# Side-chain replacements in a nanobody against a DUF1844 protein

The target is a bacterial DUF1844 domain-containing protein.

Target sequence: MVEEKMSQSEMQFIQFVSMLSNSAMQHLGKFINPVTGKIEKSLEAAKATIDLLAMFKEKTKNNLTRREEETLNNSLANLQLNYADEAKREEEKPKGETKKSP

Starting nanobody sequence: QVQLVESGGGLVQAGGSLRLSCAASGRTSSIYTMGWFRQAPGKEREIVGAIDLNGGYLYYADSVRGRVTISRDYAQNTVYLQMNSLKPEDTAVYYCAASRNLLFFLVDSPSEYDYWGQGTQVTVSS

Modelled complex:
Amino acid sequence: MVEEKMSQSEMQFIQFVSMLSNSAMQHLGKFINPVTGKIEKSLEAAKATIDLLAMFKEKTKNNLTRREEETLNNSLANLQLNYADEAKREEEKPKGETKKSP
Amino acid sequence: QVQLVESGGGLVQAGGSLRLSCAASGRTSSIYTMGWFRQAPGKEREIVGAIDLNGGYLYYADSVRGRVTISRDYAQNTVYLQMNSLKPEDTAVYYCAASRNLLFFLVDSPSEYDYWGQGTQVTVSS
Repeated sequence: MVEEKMSQSEMQFIQFVSMLSNSAMQHLGKFINPVTGKIEKSLEAAKATIDLLAMFKEKTKNNLTRREEETLNNSLANLQLNYADEAKREEEKPKGETKKSP
Repeated sequence: QVQLVESGGGLVQAGGSLRLSCAASGRTSSIYTMGWFRQAPGKEREIVGAIDLNGGYLYYADSVRGRVTISRDYAQNTVYLQMNSLKPEDTAVYYCAASRNLLFFLVDSPSEYDYWGQGTQVTVSS
């Protein structure tokens, strides 16, 4: 199905959500940093970015189109799952948010 | 509309390398993601990797991570898939795909892509 009927405002909103989501995914080590060409992981930065999106959801509550709301909710859910998955993976490595035996 | 043409497939021995190209033409300004997929006989089409054309972010599937690189030539509207250390399990038809979807991290599914190439066969012999 073609969804080319988005307004400029709706398109800009979704682009903004995409920018933050991509930044979070890069900090989760899922996307490669386009500037360095390397995986530059920071679970702290990823969490901060996800928290910003959650704040954005609260501040825009009841002021979003259906597509905007679904996009934001799906993005947050997906990022939170990726965060949890990556946090678990770091528990099984020498480095991460927590160390098993320092 | 957007047309995608893959090239560079062929037969290669295990451990070898191959570089695939995907040339995009037409109304390419409406495309935000280009991805590489592959499909072995009897299997579902699966993502190999993708590039965000706006931000340049890269994604690689776990099965190929460390063995592939996606790069872009802005001047030629071309995306490349460099594959190294090839294995017989990499044998498949490789497809280039493009998406008008603004959400890059959600485009690991074939259903999120609007335009597809005809595919190029890659065969890795042991």

All structures here, and all judgments of whether a replacement strengthens, weakens or preserves binding, are computed rather than measured.

## 1. Phe104Tyr

Phe104Tyr, in the nanobody's CDR3, ranks far lower than the template, meaning the best design so far. The original phenylalanine rests against target Asn22 and Phe31, whereas the variant cannot be placed reliably on the target. Tyrosine adds only a hydroxyl, so this site may lack room for it or a polar partner.

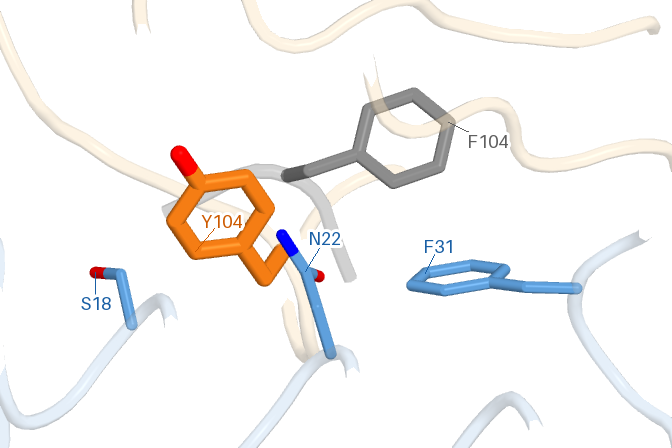
Phe104Tyr, with the old side chain in gray, the new one in orange and target Ser18, Asn22 and Phe31 in blue. Each close-up shows one of several predicted models, with close polar atoms joined by dashes; the description keeps to bonds found in a majority of the models.

## 2. Tyr57Val

In CDR2, Tyr57Val is predicted to destabilize the complex greatly. The tyrosine spans target Asn22, Gln26, Phe31 and Pro34, bridging a helix and a loop. Valine yields no dependable binding geometry, probably because it is too short to cover that surface.

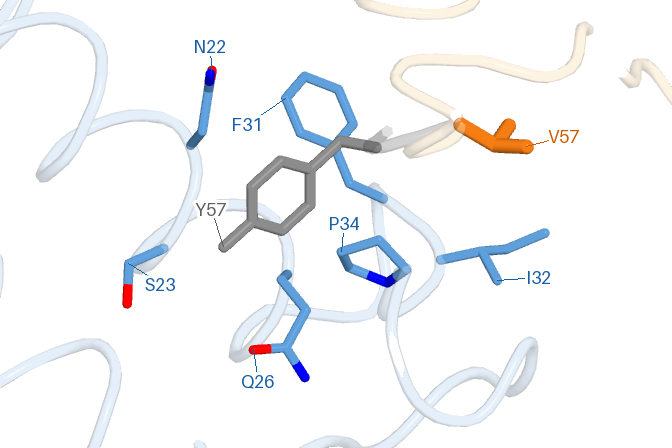
Tyr57Val overlaid on the template's pose, near target Asn22, Gln26, Phe31 and Pro34.

## 3. Arg100Thr

The CDR3 replacement Arg100Thr ranks about level with the template and is not kept. Neither residue holds a lasting contact with the target, which may be why losing the positive charge matters little.

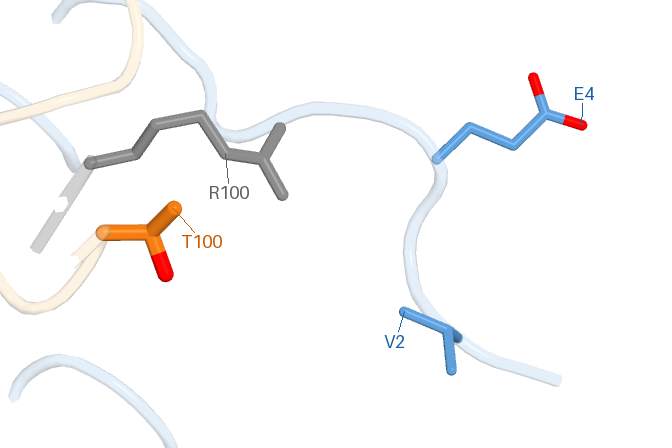
Arg100Thr, shown with target Val2 and Glu4.

## 4. Phe104Pro and Glu112Asp

Together, Phe104Pro and Glu112Asp in CDR3 rank lower. In the template, Phe104 meets target Asn22 and Phe31, while Glu112 has no regular partner; the variant's placement is uncertain. Proline removes the aromatic ring and constrains the backbone, making it the likelier cause, but the two replacements are not separated.

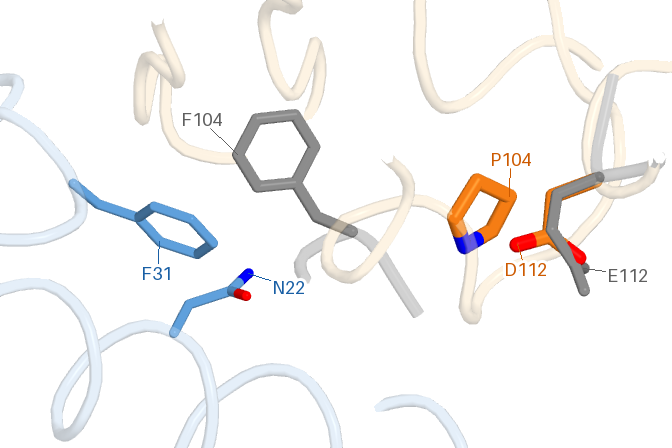
Phe104Pro and Glu112Asp overlaid on the template's pose, with target Asn22 and Phe31.

## 5. Asn54Thr and Tyr57Val

With Asn54Thr and Tyr57Val in CDR2, the nanobody is expected to be a much weaker binder. The template's Asn54 only grazes target Gln15, in contrast to the broad contact of Tyr57, and the variant has no trustworthy modelled position. Tyr57Val is already very costly alone, and threonine at 54 does not rescue it.

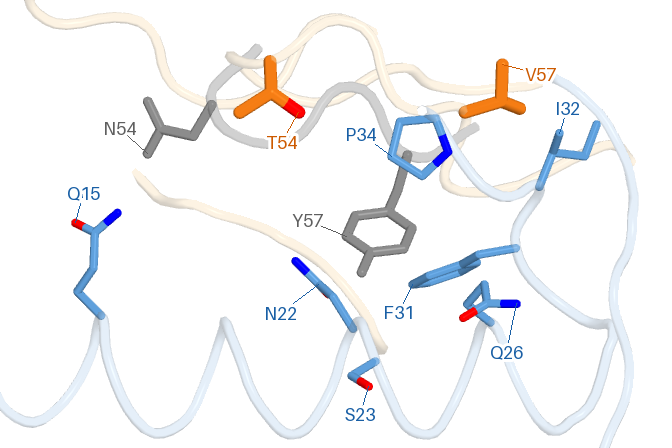
Asn54Thr and Tyr57Val overlaid on the template's pose, with target Gln15, Asn22, Gln26, Phe31 and Pro34.

## 6. Phe105Ile

Phe105Ile in CDR3 ranks higher, and this variant becomes the template. Isoleucine touches the same target residues as phenylalanine: Ser21, Met25, Phe31, Ser75 and Asn78. The partners alone therefore do not explain the gain, though a smaller, branched hydrophobic group may fit more comfortably among them.

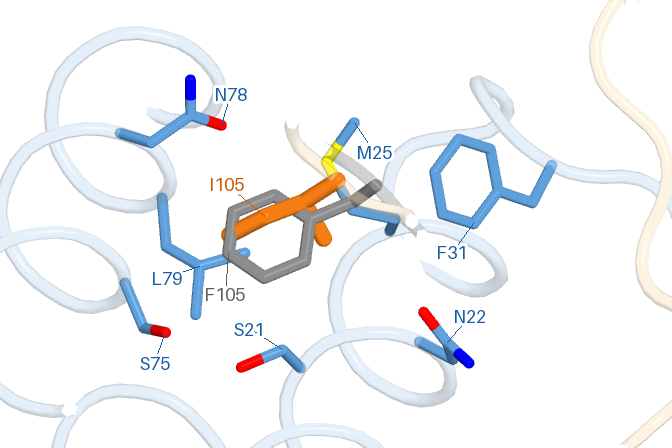
Phe105Ile among target Ser21, Met25, Phe31, Ser75 and Asn78.

## 7. Tyr59Ile

By the score, the CDR2 variant Tyr59Ile is inferior, so tyrosine stays. Both side chains lie against target Phe31, and the variant even adds contacts from binder Ile105 to target Leu79 and from binder Leu106 to target Asn78. An aromatic ring may simply suit Phe31 better. Extra contacts do not guarantee a higher rank.

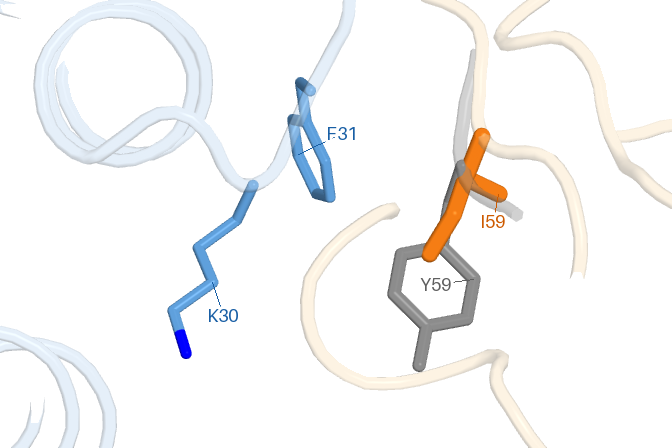
Tyr59Ile beside target Lys30 and Phe31.

## 8. Leu102Met and Leu106Phe

Combining Leu102Met and Leu106Phe in CDR3 is predicted to stabilize the complex greatly, and both enter the template. Methionine preserves leucine's contacts with target Ile14 and Gln15 and its backbone hydrogen bond to Ser18, while also reaching Met11. At 106, leucine only brushes target Asn78, but phenylalanine settles against Asn74 and Asn78.

Nearby, binder Leu103 gains target Val17, and binder Val107 gains target Phe31. A longer, flexible chain and a broad ring plausibly cover more of the target's helical surface, although neither replacement can be credited alone.

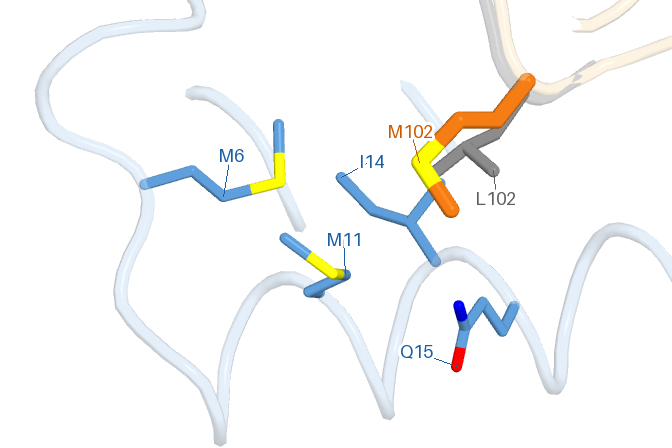
Leu102Met with target Met6, Met11, Ile14 and Gln15.

## 9. Gly55Glu

The CDR2 variant Gly55Glu is expected to be a stronger binder and takes over as the template. Glycine makes only glancing contact with target Pro34. Glutamate lies along target Met19 and forms a hydrogen bond with Asn22. Both parts of the side chain appear useful, since its methylene groups suit a nonpolar neighbor and its carboxylate can accept a bond from an amide.

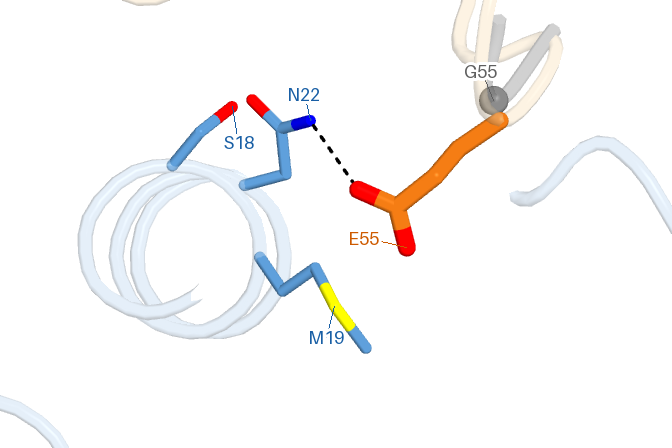
Gly55Glu with target Ser18, Met19 and Asn22.

## 10. Gly56Arg and Phe104Leu

Pairing Gly56Arg in CDR2 with Phe104Leu in CDR3 gives a variant that ranks far lower. Glycine skims target Pro34, and arginine extends this only to faint contacts with Gln26, Ile32 and Asn33. Leu104 keeps phenylalanine's contact with target Phe31 and also engages Asn22, including through a backbone hydrogen bond.

The backbone of binder Met102 bonds to Asn22 as well, while binder Glu55 loses target Met19 and Asn22, and binder Tyr57 loses target Asn33. This looks like a poor exchange, but the pair does not reveal which replacement drives it.

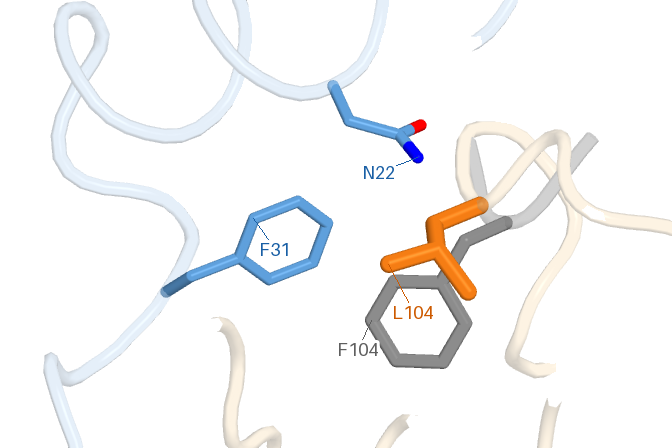
Phe104Leu with target Asn22 and Phe31.

## 11. Asp52Val

A large destabilization is predicted for Asp52Val in CDR2. The aspartate, hydrogen-bonded to target Asn22 in the starting design, touches it only lightly in the template, and valine has no persistent contact. Binder Tyr57, Leu103 and Ile105 lose target Asn33, Val17 and Phe31, respectively. These scattered losses suggest that Asp52 helps hold the binding loops in place.

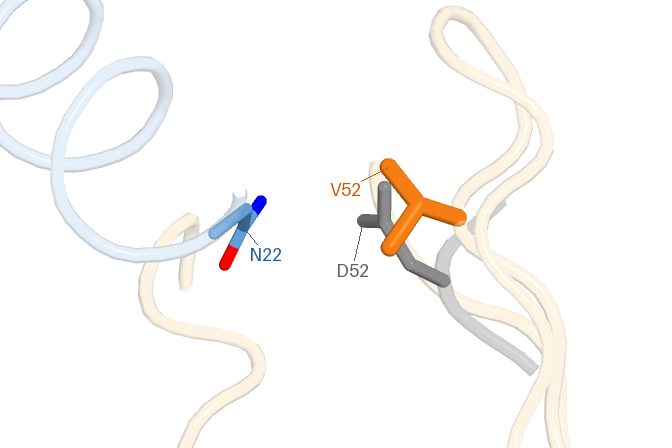
Asp52Val near target Asn22.

## 12. Phe104Leu

On its own, Phe104Leu is far inferior by the score. Leucine again retains target Phe31 and adds Asn22, which bonds to the binder backbone at 102 and 104. Binder Met102 also gains packing against target Ser18, but Glu55 loses target Met19 and Asn22, and Tyr57 loses target Asn33.

This replacement is thus sufficient for a large drop without Gly56Arg. Hydrophobicity alone seems inadequate at 104, where the flat phenyl ring may maintain the spacing that neighboring residues need.

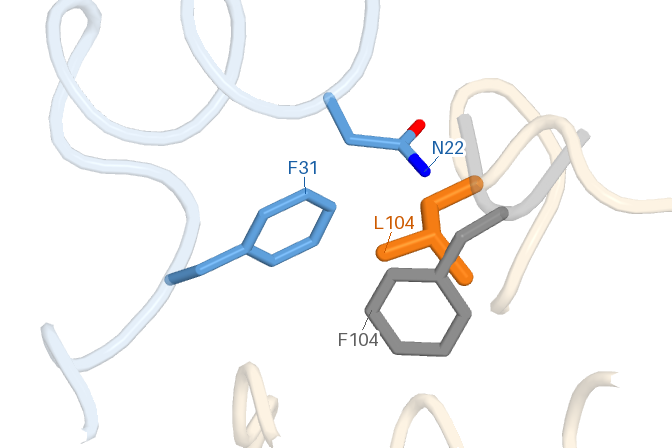
Phe104Leu alongside target Asn22 and Phe31.

## 13. Arg27His

Arg27His in CDR1 leaves the ranking essentially unchanged, and the template keeps arginine. Neither side chain engages the target consistently, in keeping with a position outside the interface.

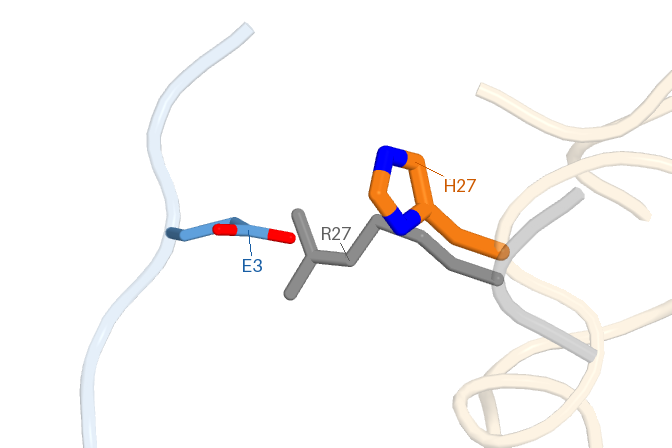
Arg27His, shown with target Glu3.

## 14. Tyr57Arg and Phe104Met

A much weaker binder is expected from Tyr57Arg in CDR2 together with Phe104Met in CDR3. Arginine keeps target Asn22, Gln26 and Phe31 and adds a hydrogen bond to Gln26, but gives up Asn33 and Pro34. Methionine retains target Phe31 and picks up Asn22, which bonds to the binder backbone at 102 and 104.

Meanwhile, binder Glu55 loses target Met19 and Asn22, and binder Met102 loses its bond to target Ser18. The new hydrogen bonds apparently fail to compensate, and either replacement could be responsible.

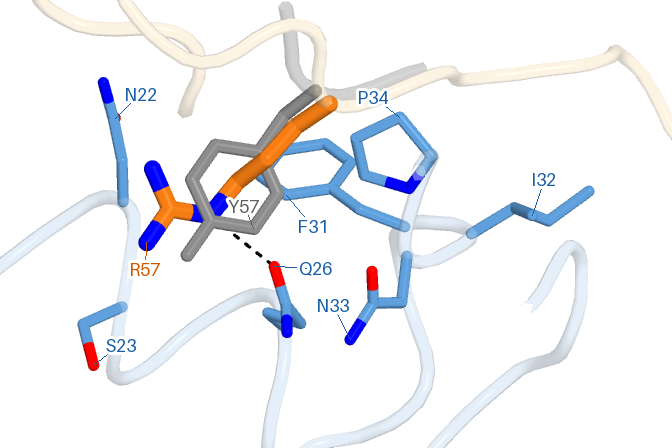
Tyr57Arg with target Asn22, Gln26, Phe31, Asn33 and Pro34.

## 15. Asp52His and Phe104Met

The variant carrying Asp52His in CDR2 and Phe104Met in CDR3 ranks far lower. Histidine, like aspartate, scarcely reaches target Asn22. Met104 again adds Asn22 to its Phe31 contact, with the same new backbone bonds. Binder Tyr57 and Leu103 lose target Asn33 and Val17, respectively, and Met102 loses its bond to target Ser18. Binder Glu55 keeps its contacts here, so preserving them is not enough. The share due to each replacement is unknown.

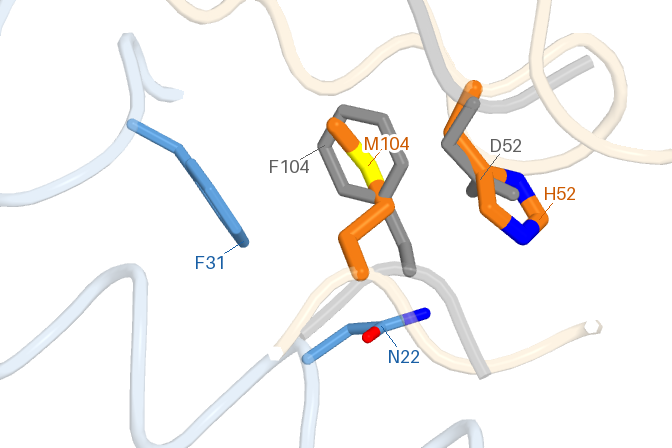
Asp52His and Phe104Met with target Asn22 and Phe31.

## 16. Tyr57Gly and Leu58Asn

The adjacent CDR2 replacements Tyr57Gly and Leu58Asn are predicted to destabilize the complex severely. Tyrosine's broad footprint shrinks to glycine's marginal contact with target Ile32 and Pro34. Asn58 preserves the backbone-to-backbone hydrogen bond with target Ile32 but loses leucine's packing against it. Both changes remove nonpolar surface, suggesting that the backbone bond needs side-chain support.

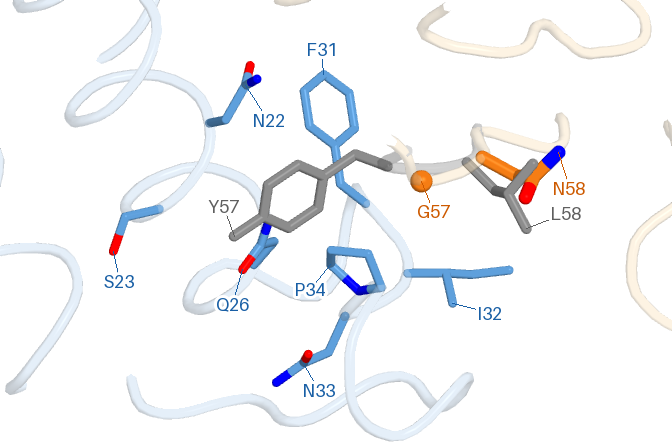
Tyr57Gly and Leu58Asn with target Asn22, Gln26, Phe31, Ile32 and Pro34.

## 17. Tyr59Asp

Tyr59Asp in CDR2 is far inferior by the score, and the template stands. Where tyrosine leans on target Phe31, aspartate only grazes Lys30 and Phe31. Target Asn22 again trades its bond with binder Glu55 for the backbone at 102 and 104, while Glu55 loses target Met19 and Tyr57 loses target Asn33. Taken with Tyr59Ile, this points to a preference for an aromatic ring at 59.

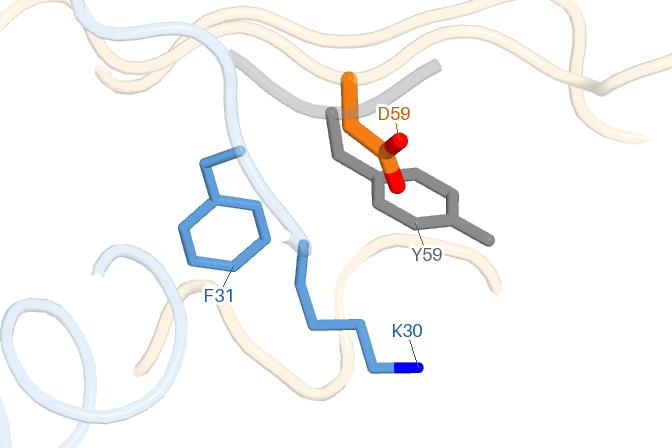
Tyr59Asp beside target Lys30 and Phe31.

## The resulting design and what the target prefers

The best design carries Gly55Glu, Leu102Met, Phe105Ile and Leu106Phe. It ranks far higher than the starting nanobody, and its interface is predicted with confidence.

Final sequence: QVQLVESGGGLVQAGGSLRLSCAASGRTSSIYTMGWFRQAPGKEREIVGAIDLNEGYLYYADSVRGRVTISRDYAQNTVYLQMNSLKPEDTAVYYCAASRNMLFIFVDSPSEYDYWGQGTQVTVSS

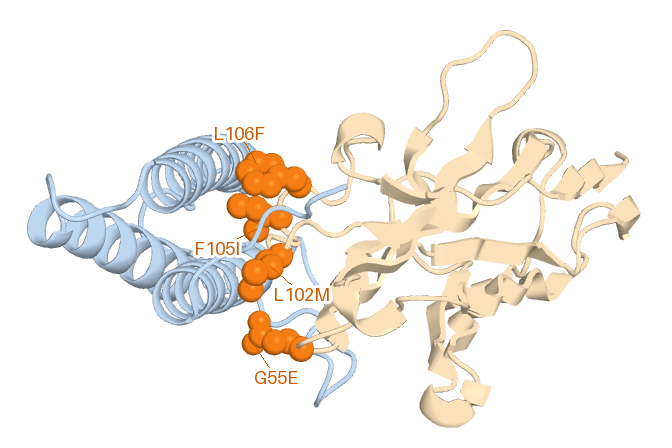
The whole final complex, with the target in pale blue, the binder in pale orange and side chains that differ from the start as orange spheres.

The predictions favor a binder that covers both the target's helices and its loop from Phe31 to Pro34. On the helices, they favor a hydrophobic CDR3: Leu103, the branched Ile105, and Met102 and Phe106 as a pair, with the backbone at 102 bonded to target Ser18. From CDR2, Glu55 supplies the length to reach target Met19 and a hydrogen-bond acceptor for Asn22.

At the loop, the predictions favor aromatic binder residues Tyr57, Tyr59 and Phe104 around target Phe31. Binder Leu58 and framework Tyr60 cover target Ile32, to which Leu58 also makes a backbone bond.

They argue against removing the rings at binder positions 57, 59 and 104, adding a hydroxyl at 104, or exchanging Asp52 for a hydrophobic residue, however slight its direct contact. Above all, they disfavor gaining hydrogen bonds at the expense of the aromatic packing around target Phe31.